Biochemist: The target is a bacterial DUF2188 domain-containing protein: MAEKKPAVHTVPNKDGGWDNKQDGKTISHHPTKAAAEESGRRAAKQDKTEHRIHNKDGKISNANSYGNDPIPPKDKN

The starting antibody Fv, numbered sequentially along each chain, is: VH: QVQLVQSGAEVKKPGASVKVSCKGSGYTIKRRTTHWVRQAPGQRLEWIGEIFAKYGLTRYNQKFKGRVTLTVDISASTAYMELSSLRSEDTAVYYCARLSRKGGGFDIWGQGTLVTVSS VL: DVVMTQSPLSLPVTPGEPASISCRSSQSLLDSDGYSALNWYLQKPGQSPQLLIYGASNRFSGVPDRFSGSGSGTDFTLKISRVEAEDVGVYYCMQTPEYPLTFGQGTKVEIK

In silico complex, binder last:
């Protein structure tokens, strides 16, 4: 049985680049959004949880679920 | 103290392979992206590829795809770059570098490994 | 590939005087959020490169404030307000928004 884990958030870093965060901790940092998204997707799949991708304005631009959890709402702009 | 220490210089013949090691200390290599860059004599720096070890994620400069393999031995805190089918134009100093957690720059570099390919 | 073009390629300077290095990219380095992912390195003689500037204008920790970066999009500048003897070496810009990551040709700064 897979344990429920916190969602993985791919967010811009204020100092440049992109972070993946989980449970308030930065779990990886990447120079591009694409690299961070790929890493965040792998993390969410491994933990069978949600992957939420954020714009620089803080809105969620994409979200995916890799377990039994509901797909989170997206912020569209 | 954070550092990257690379293996020593290599002399190879065309067609051979080389594997350069890059040992990281003072940080957790599994959670950082390691980049590889080379510099041929008198030439600009050239990006080879990157590896994020925790998830086995690699990206390669297409120029080297098919000839380069990046790996990390997490328990040994060591990254490796293997370049096969060596040619004389592969003569260069090869660097490993760690991606900074701020921006896209490389904040820690290995000392470089000279690989010489000659007949 | 994004081509990074530096000028000048050789820059003899007098100690105490300012220096300025240009870096231009073949396409915009702005990401969707307005950051220009341009980095500057100094490679001192016989040494590995060291990070000076990230994100076009942010000094890396421990870098003296005589170094400053500016620019956005396609045109970037590194300035040294007063060149010191320890500043000699080759300066490289590097872009990160696009794979493969690419560097400029380098600008050799030397004391005349």
């Amino acid at each position: 049985m897979a344990e429920k884990k916190p969602a993985v958030h791919t967010v811009p870093n204020k100092d440049g680049g992109w972070d993946n965060k989980q449970d308030g901790k930065t779990i990886s940092h990447h120079p591009t959004k694409a690299a961070a998204e790929e890493s965040g997707r792998r993390a969410a799949k491994q933990d069978k949880t949600e992957h939420r991708i954020h714009n620089k304005d803080g809105k969620i631009s994409n979200a995916n679920s890799y377990g039994n959890d509901p797909i989170p709402p997206k912020d569209k702009n | 103290q954070v550092q990257l220490v690379q293996s020593g210089a290599e002399v190879k013949k065309p067609g051979a392979s080389v594997k350069v090691s890059c040992k990281g200390s003072g940080y957790t290599i599994k959670r950082r992206t390691t980049h590889w860059v080379r510099q041929a004599p008198g030439q600009r720096l050239e990006w080879i590829g990157e590896i994020f070890a925790k998830y086995g994620l690699t990206r390669y400069n297409q120029k080297f795809k098919g000839r380069v393999t990046l790996t990390v031995d997490i328990s040994a805190s060591t990254a490796y770059m293997e370049l096969s089918s060596l040619r004389s134009e592969d003569t260069a100093v090869y660097y490993c570098a760690r991606l900074s957690r701020k921006g896209g720059g490389f904040d820690i570099w290995g000392q470089g490994t000279l690989v010489t390919v000659s007949s | 590939d994004v081509v990074m073009t530096q000028s000048p390629l050789s820059l003899p300077v007098t100690p105490g005087e300012p220096a300025s290095i240009s870096c231009r990219s073949s396409q915009s380095l702005l990401d969707s959020d307005g950051y220009s992912a341009l980095n500057w390195y100094l490679q001192k003689p016989g040494q590995s490169p060291q990070l000076l500037i990230y994100g076009a204008s942010n000094r890396f920790s421990g870098v003296p404030d005589r170094f400053s970066g500016s620019g956005s999009g396609t045109d970037f500048t590194l300035k040294i307000s007063r060149v010191e003897a320890e500043d000699v070496g080759v300066y490289y810009c590097m872009q990160t928004p696009e794979y493969p990551l690419t560097f400029g040709q380098g600008t050799k700064v030397e004391i005349k």

Structural biologist: Every structure and effect here comes from computed predictions of the interface, not from measurement.

Biochemist: Light Asp31 forms a salt bridge with target Lys56. Is binding lower or higher after light D31W?

Structural biologist: Lower, by prediction. No reliable pose emerges, but losing the charge pair is a plausible cause.

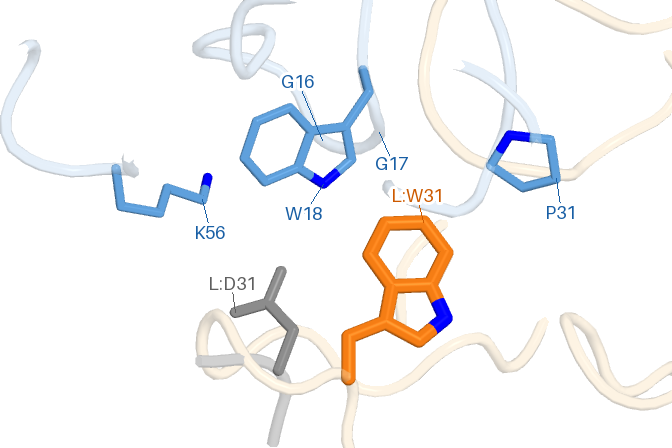
Light D31W near target Trp18, Pro31 and Lys56, with the old side chain gray, the new one orange and target residues blue. These views use one predicted model apiece and draw its polar contacts as dashes; some don't hold up in repeat predictions, and the text doesn't count them.

Biochemist: Heavy Arg59 makes a salt bridge to target Glu38. After heavy R59K, how well does the antibody bind?

Structural biologist: Less well, the prediction suggests, and its placement is uncertain. Lysine keeps the charge, so arginine's reach or forked hydrogen-bonding tip may matter.

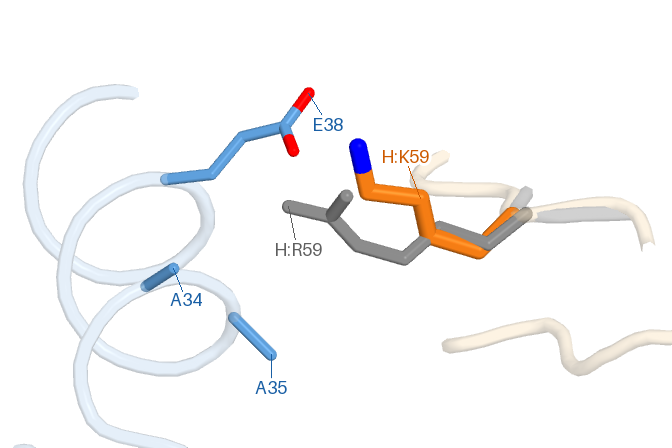
Heavy R59K beside target Ala34, Ala35 and Glu38.

Biochemist: Light D31Y again replaces the partner of target Lys56. Is it an improvement or a regression?

Structural biologist: A predicted regression, with no dependable structure. Neither aromatic supplies aspartate's negative charge, which could explain both results. The starting design remains the baseline.

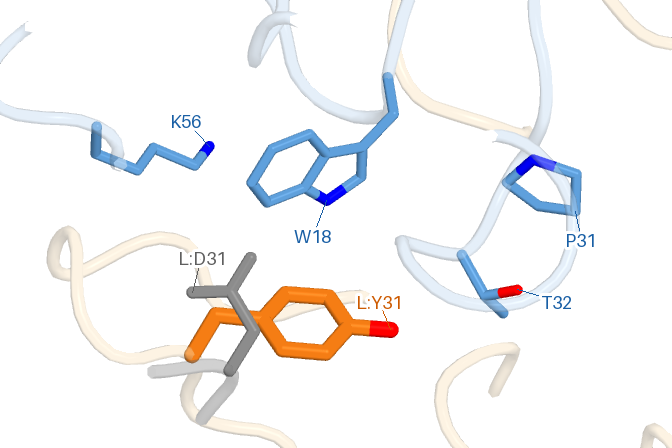
Light D31Y, overlaid on the earlier pose, near target Trp18, Pro31, Thr32 and Lys56.

Biochemist: Suppose someone swaps in heavy T33E + light P97Y. The threonine grazes target His29 and His30, and the proline grazes target Thr32. Is that an upgrade?

Structural biologist: Yes, a predicted upgrade, and both carry forward. Heavy Glu33 rests against target His30 and hydrogen-bonds to it, while light Tyr97 only skims target Thr32. New hydrogen bonds link the heavy Gly56 backbone to target Arg42, and light Tyr99 to target Thr32, though light Thr96 leaves target Pro31. A carboxylate suits histidine, but this trial cannot credit either substitution alone.

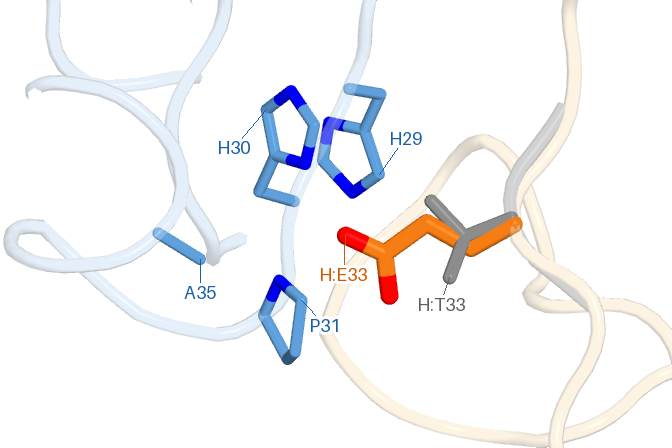
Heavy T33E with target His29, His30, Pro31 and Ala35.

Biochemist: Light Leu101 has no consistent target contact. Is the light L101F variant a poorer binder than the baseline?

Structural biologist: No, it is predicted to bind better and becomes the baseline. The ring lies against target Pro31 and Thr32, probably filling space that leucine cannot reach. Aromatic faces pair well with proline rings.

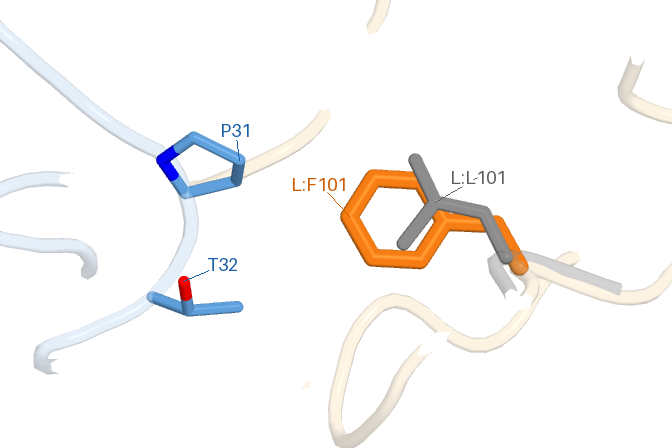
Light L101F beside target Pro31 and Thr32.

Biochemist: Heavy Phe52 sits against target Ser28 and His30. Is binding lower or higher after heavy F52H?

Structural biologist: Lower, as modelled. Histidine touches the same residues, so the contacts don't explain it. Perhaps this spot prefers a larger, less polar ring.

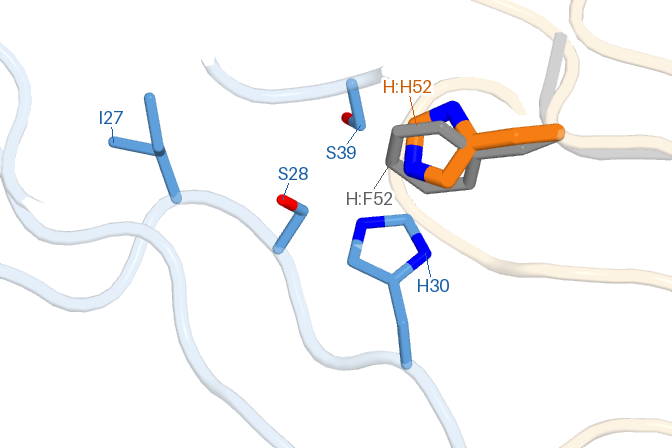
Heavy F52H among target Ile27, Ser28, His30 and Ser39.

Biochemist: In CDR-H3, the heavy Gly103 backbone hydrogen-bonds to target Asp15, Gly16 and His29, while light Phe101 covers target Pro31 and Thr32. After heavy G103N + light F101L, how well does the antibody bind?

Structural biologist: Far less well, by prediction, with no trustworthy pose. The pair undoes the phenylalanine gain, and asparagine may also disturb a backbone shape that glycine adopts easily.

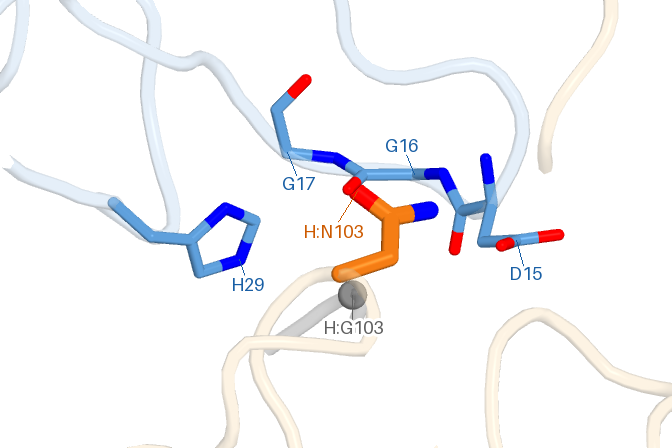
Heavy G103N, overlaid on the earlier pose, with target Asp15, Gly16, Gly17 and His29.

Biochemist: Heavy G104S + light F101L replaces that same phenylalanine and a glycine that just brushes target Pro31. Improvement or regression?

Structural biologist: A computed regression. Heavy Ser104 settles against target Pro31, but light Leu101 makes no lasting contact. Heavy Arg101, Lys102 and Gly103 also lose their respective links to target His29, Asp15 and Gly16. Removing the ring probably contributes; this pair doesn't isolate the serine.

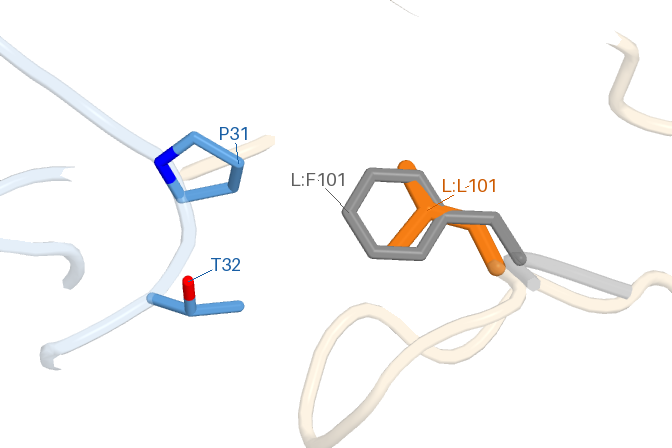
Light F101L beside target Pro31 and Thr32.

Biochemist: Heavy Leu57 touches target Glu38, Ser39 and Arg42, and heavy Lys102 touches target Asp15. Would heavy L57I + K102V be an upgrade?

Structural biologist: No, a large predicted downgrade. Both positions keep their partners, but heavy Gly103 loses its bond to target Gly16, and light Phe101 leaves target Thr32. Both new side chains branch close to the backbone, and either might distort its loop.

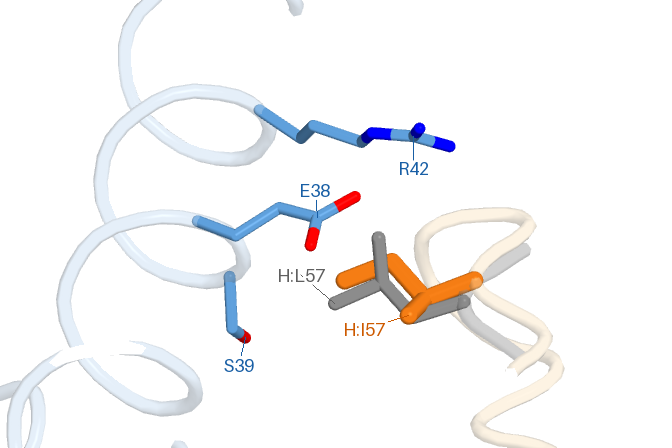
Heavy L57I with target Glu38, Ser39 and Arg42.

Biochemist: Heavy Lys54 scarcely reaches target Ile27. Is the heavy K54F variant a poorer binder?

Structural biologist: Yes, poorer by prediction. The ring finds no stable partner, although heavy Phe52 and Tyr55 gain contact with target Ser39. The contacts offer no clear explanation.

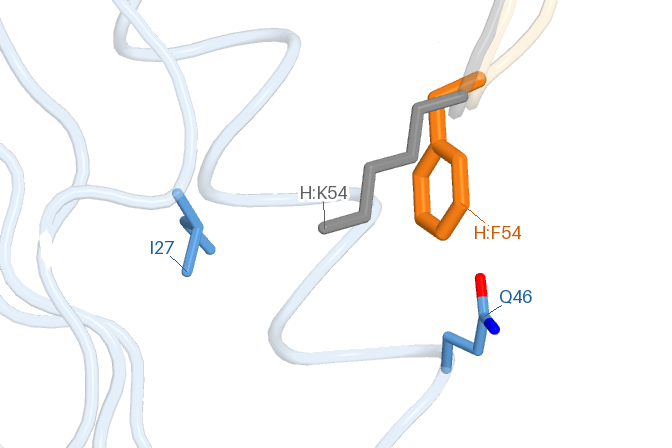
Heavy K54F near target Ile27 and Gln46.

Biochemist: Is binding lower or higher after heavy R59W, which replaces the arginine paired with target Glu38?

Structural biologist: Much lower, as computed. Tryptophan leans on target Ala35, but the salt bridge is gone. Together with the lysine trial, this suggests that both arginine's charge and its shape count.

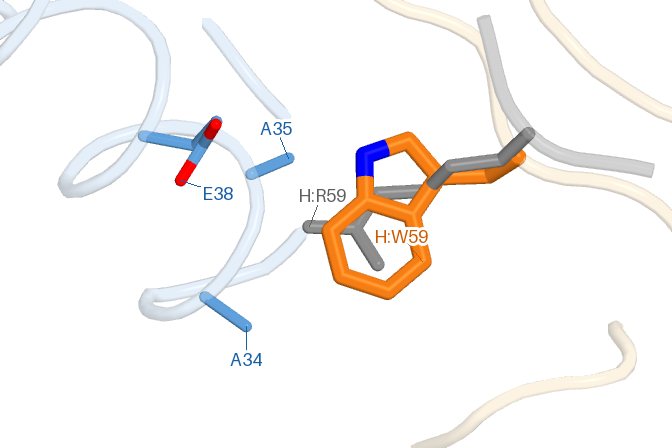
Heavy R59W beside target Ala34, Ala35 and Glu38.

Biochemist: Heavy Leu99 nestles against target His29, His30 and Pro31, and the heavy Arg101 backbone hydrogen-bonds to that His29. After heavy L99Y + R101L, how well does the antibody bind?

Structural biologist: It is expected to bind far less well, and no convincing pose appears. Tyrosine might crowd the site, or losing arginine might alter the loop; their effects aren't separated.

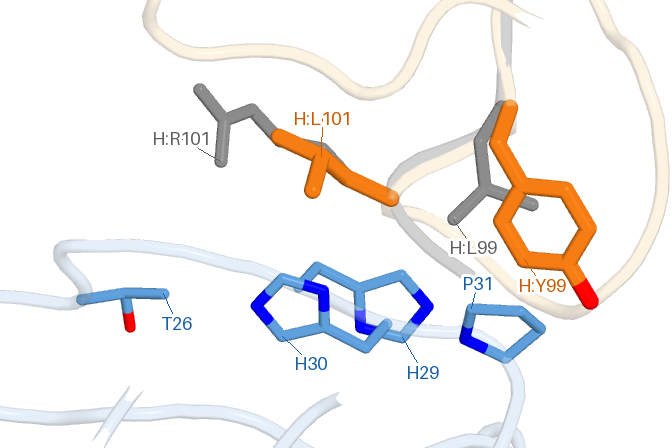
Heavy L99Y + R101L, overlaid on the earlier pose, with target Thr26, His29, His30 and Pro31.

Biochemist: Light Tyr54, in the framework, only grazes target Asp15. Is light Y54D an improvement or a regression?

Structural biologist: A large predicted regression. The aspartate holds no steady contact, and the antibody docks differently. Repulsion from target Asp15 is one possible cause.

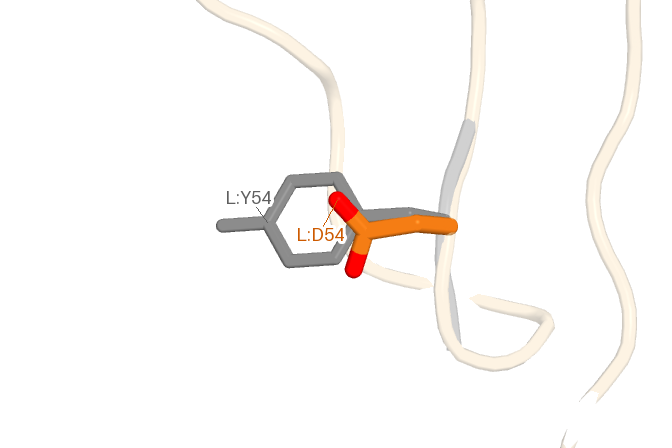
Light Y54D, with the earlier antibody overlaid on the new pose.

Biochemist: Suppose someone swaps in heavy L57E + light Y54R, replacing that tyrosine and the leucine lying against target Glu38, Ser39 and Arg42. Is that an upgrade?

Structural biologist: No, a steep predicted downgrade. Yet heavy Glu57 hydrogen-bonds to target Ser39 and forms a salt bridge with target Arg42, while light Arg54 skims target Asp15. Those contacts don't explain the drop. Nearby target Glu38 might repel the glutamate, or the tyrosine might support the binding loops.

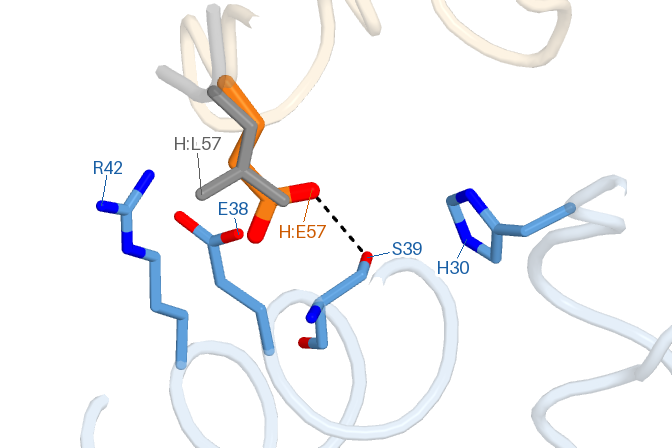
Heavy L57E among target His30, Glu38, Ser39 and Arg42.

Biochemist: Heavy Gly104 still just brushes target Pro31. Is the variant with heavy G104S alone a poorer binder than the baseline?

Structural biologist: No, it is predicted to bind better, and the substitution stays. Serine presses against target Pro31, probably filling a small gap. Heavy Tyr55 trades packing against target Arg42 for Ile27, heavy Leu57 shifts from target Ser39 and Arg42 to Ala35, and heavy Arg59 gains target Ala34. This points to light F101L as the liability in the earlier serine pairing.

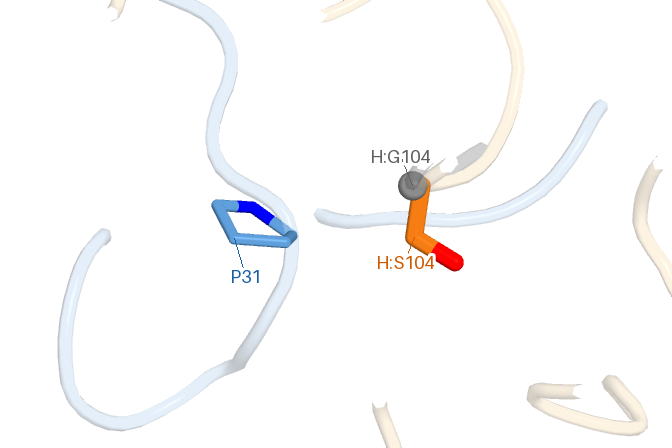
Heavy G104S beside target Pro31.

Biochemist: Which design comes out best overall?

Structural biologist: The one with heavy T33E + G104S and light P97Y + L101F. It is predicted to bind far better than the start, with moderate confidence in its interface: VH: QVQLVQSGAEVKKPGASVKVSCKGSGYTIKRRETHWVRQAPGQRLEWIGEIFAKYGLTRYNQKFKGRVTLTVDISASTAYMELSSLRSEDTAVYYCARLSRKGSGFDIWGQGTLVTVSS VL: DVVMTQSPLSLPVTPGEPASISCRSSQSLLDSDGYSALNWYLQKPGQSPQLLIYGASNRFSGVPDRFSGSGSGTDFTLKISRVEAEDVGVYYCMQTYEYPFTFGQGTKVEIK

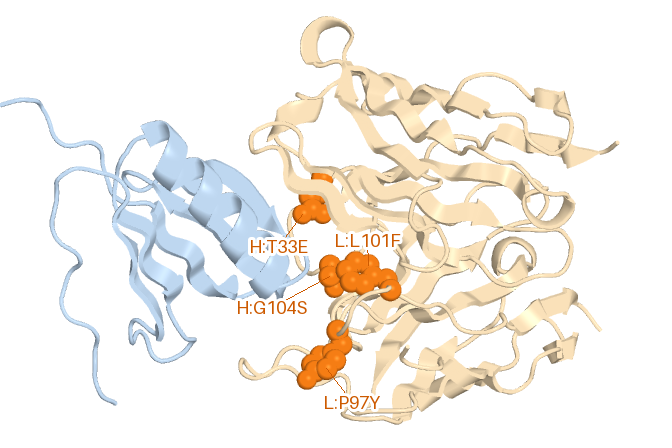
The whole final complex, with the target pale blue, the antibody pale orange and side chains that differ from the start as orange spheres.

Biochemist: What does this target want from a binder?

Structural biologist: The predictions favor close packing around target Pro31, from a leucine at heavy 99, a small serine at heavy 104 and an aromatic ring at light 101. Target His30 takes the nonpolar ring of heavy Phe52 and a hydrogen bond from heavy Glu33, whose benefit is seen only together with light Tyr97.

Along the target's helix, they favor arginine at heavy 59 opposite Glu38, with heavy Tyr55 and Leu57 packed alongside. Heavy Gly103 supplies backbone hydrogen bonds. Aspartate is preferred over aromatics at light 31, although light Asp33 is what holds target Lys56 in the final model.

They disfavor histidine at heavy 52, phenylalanine at heavy 54, lysine or tryptophan at heavy 59, and aspartate at light 54. Substitutions at heavy 57, 99 and 101 to 103 also warrant caution, though that evidence comes only from pairs.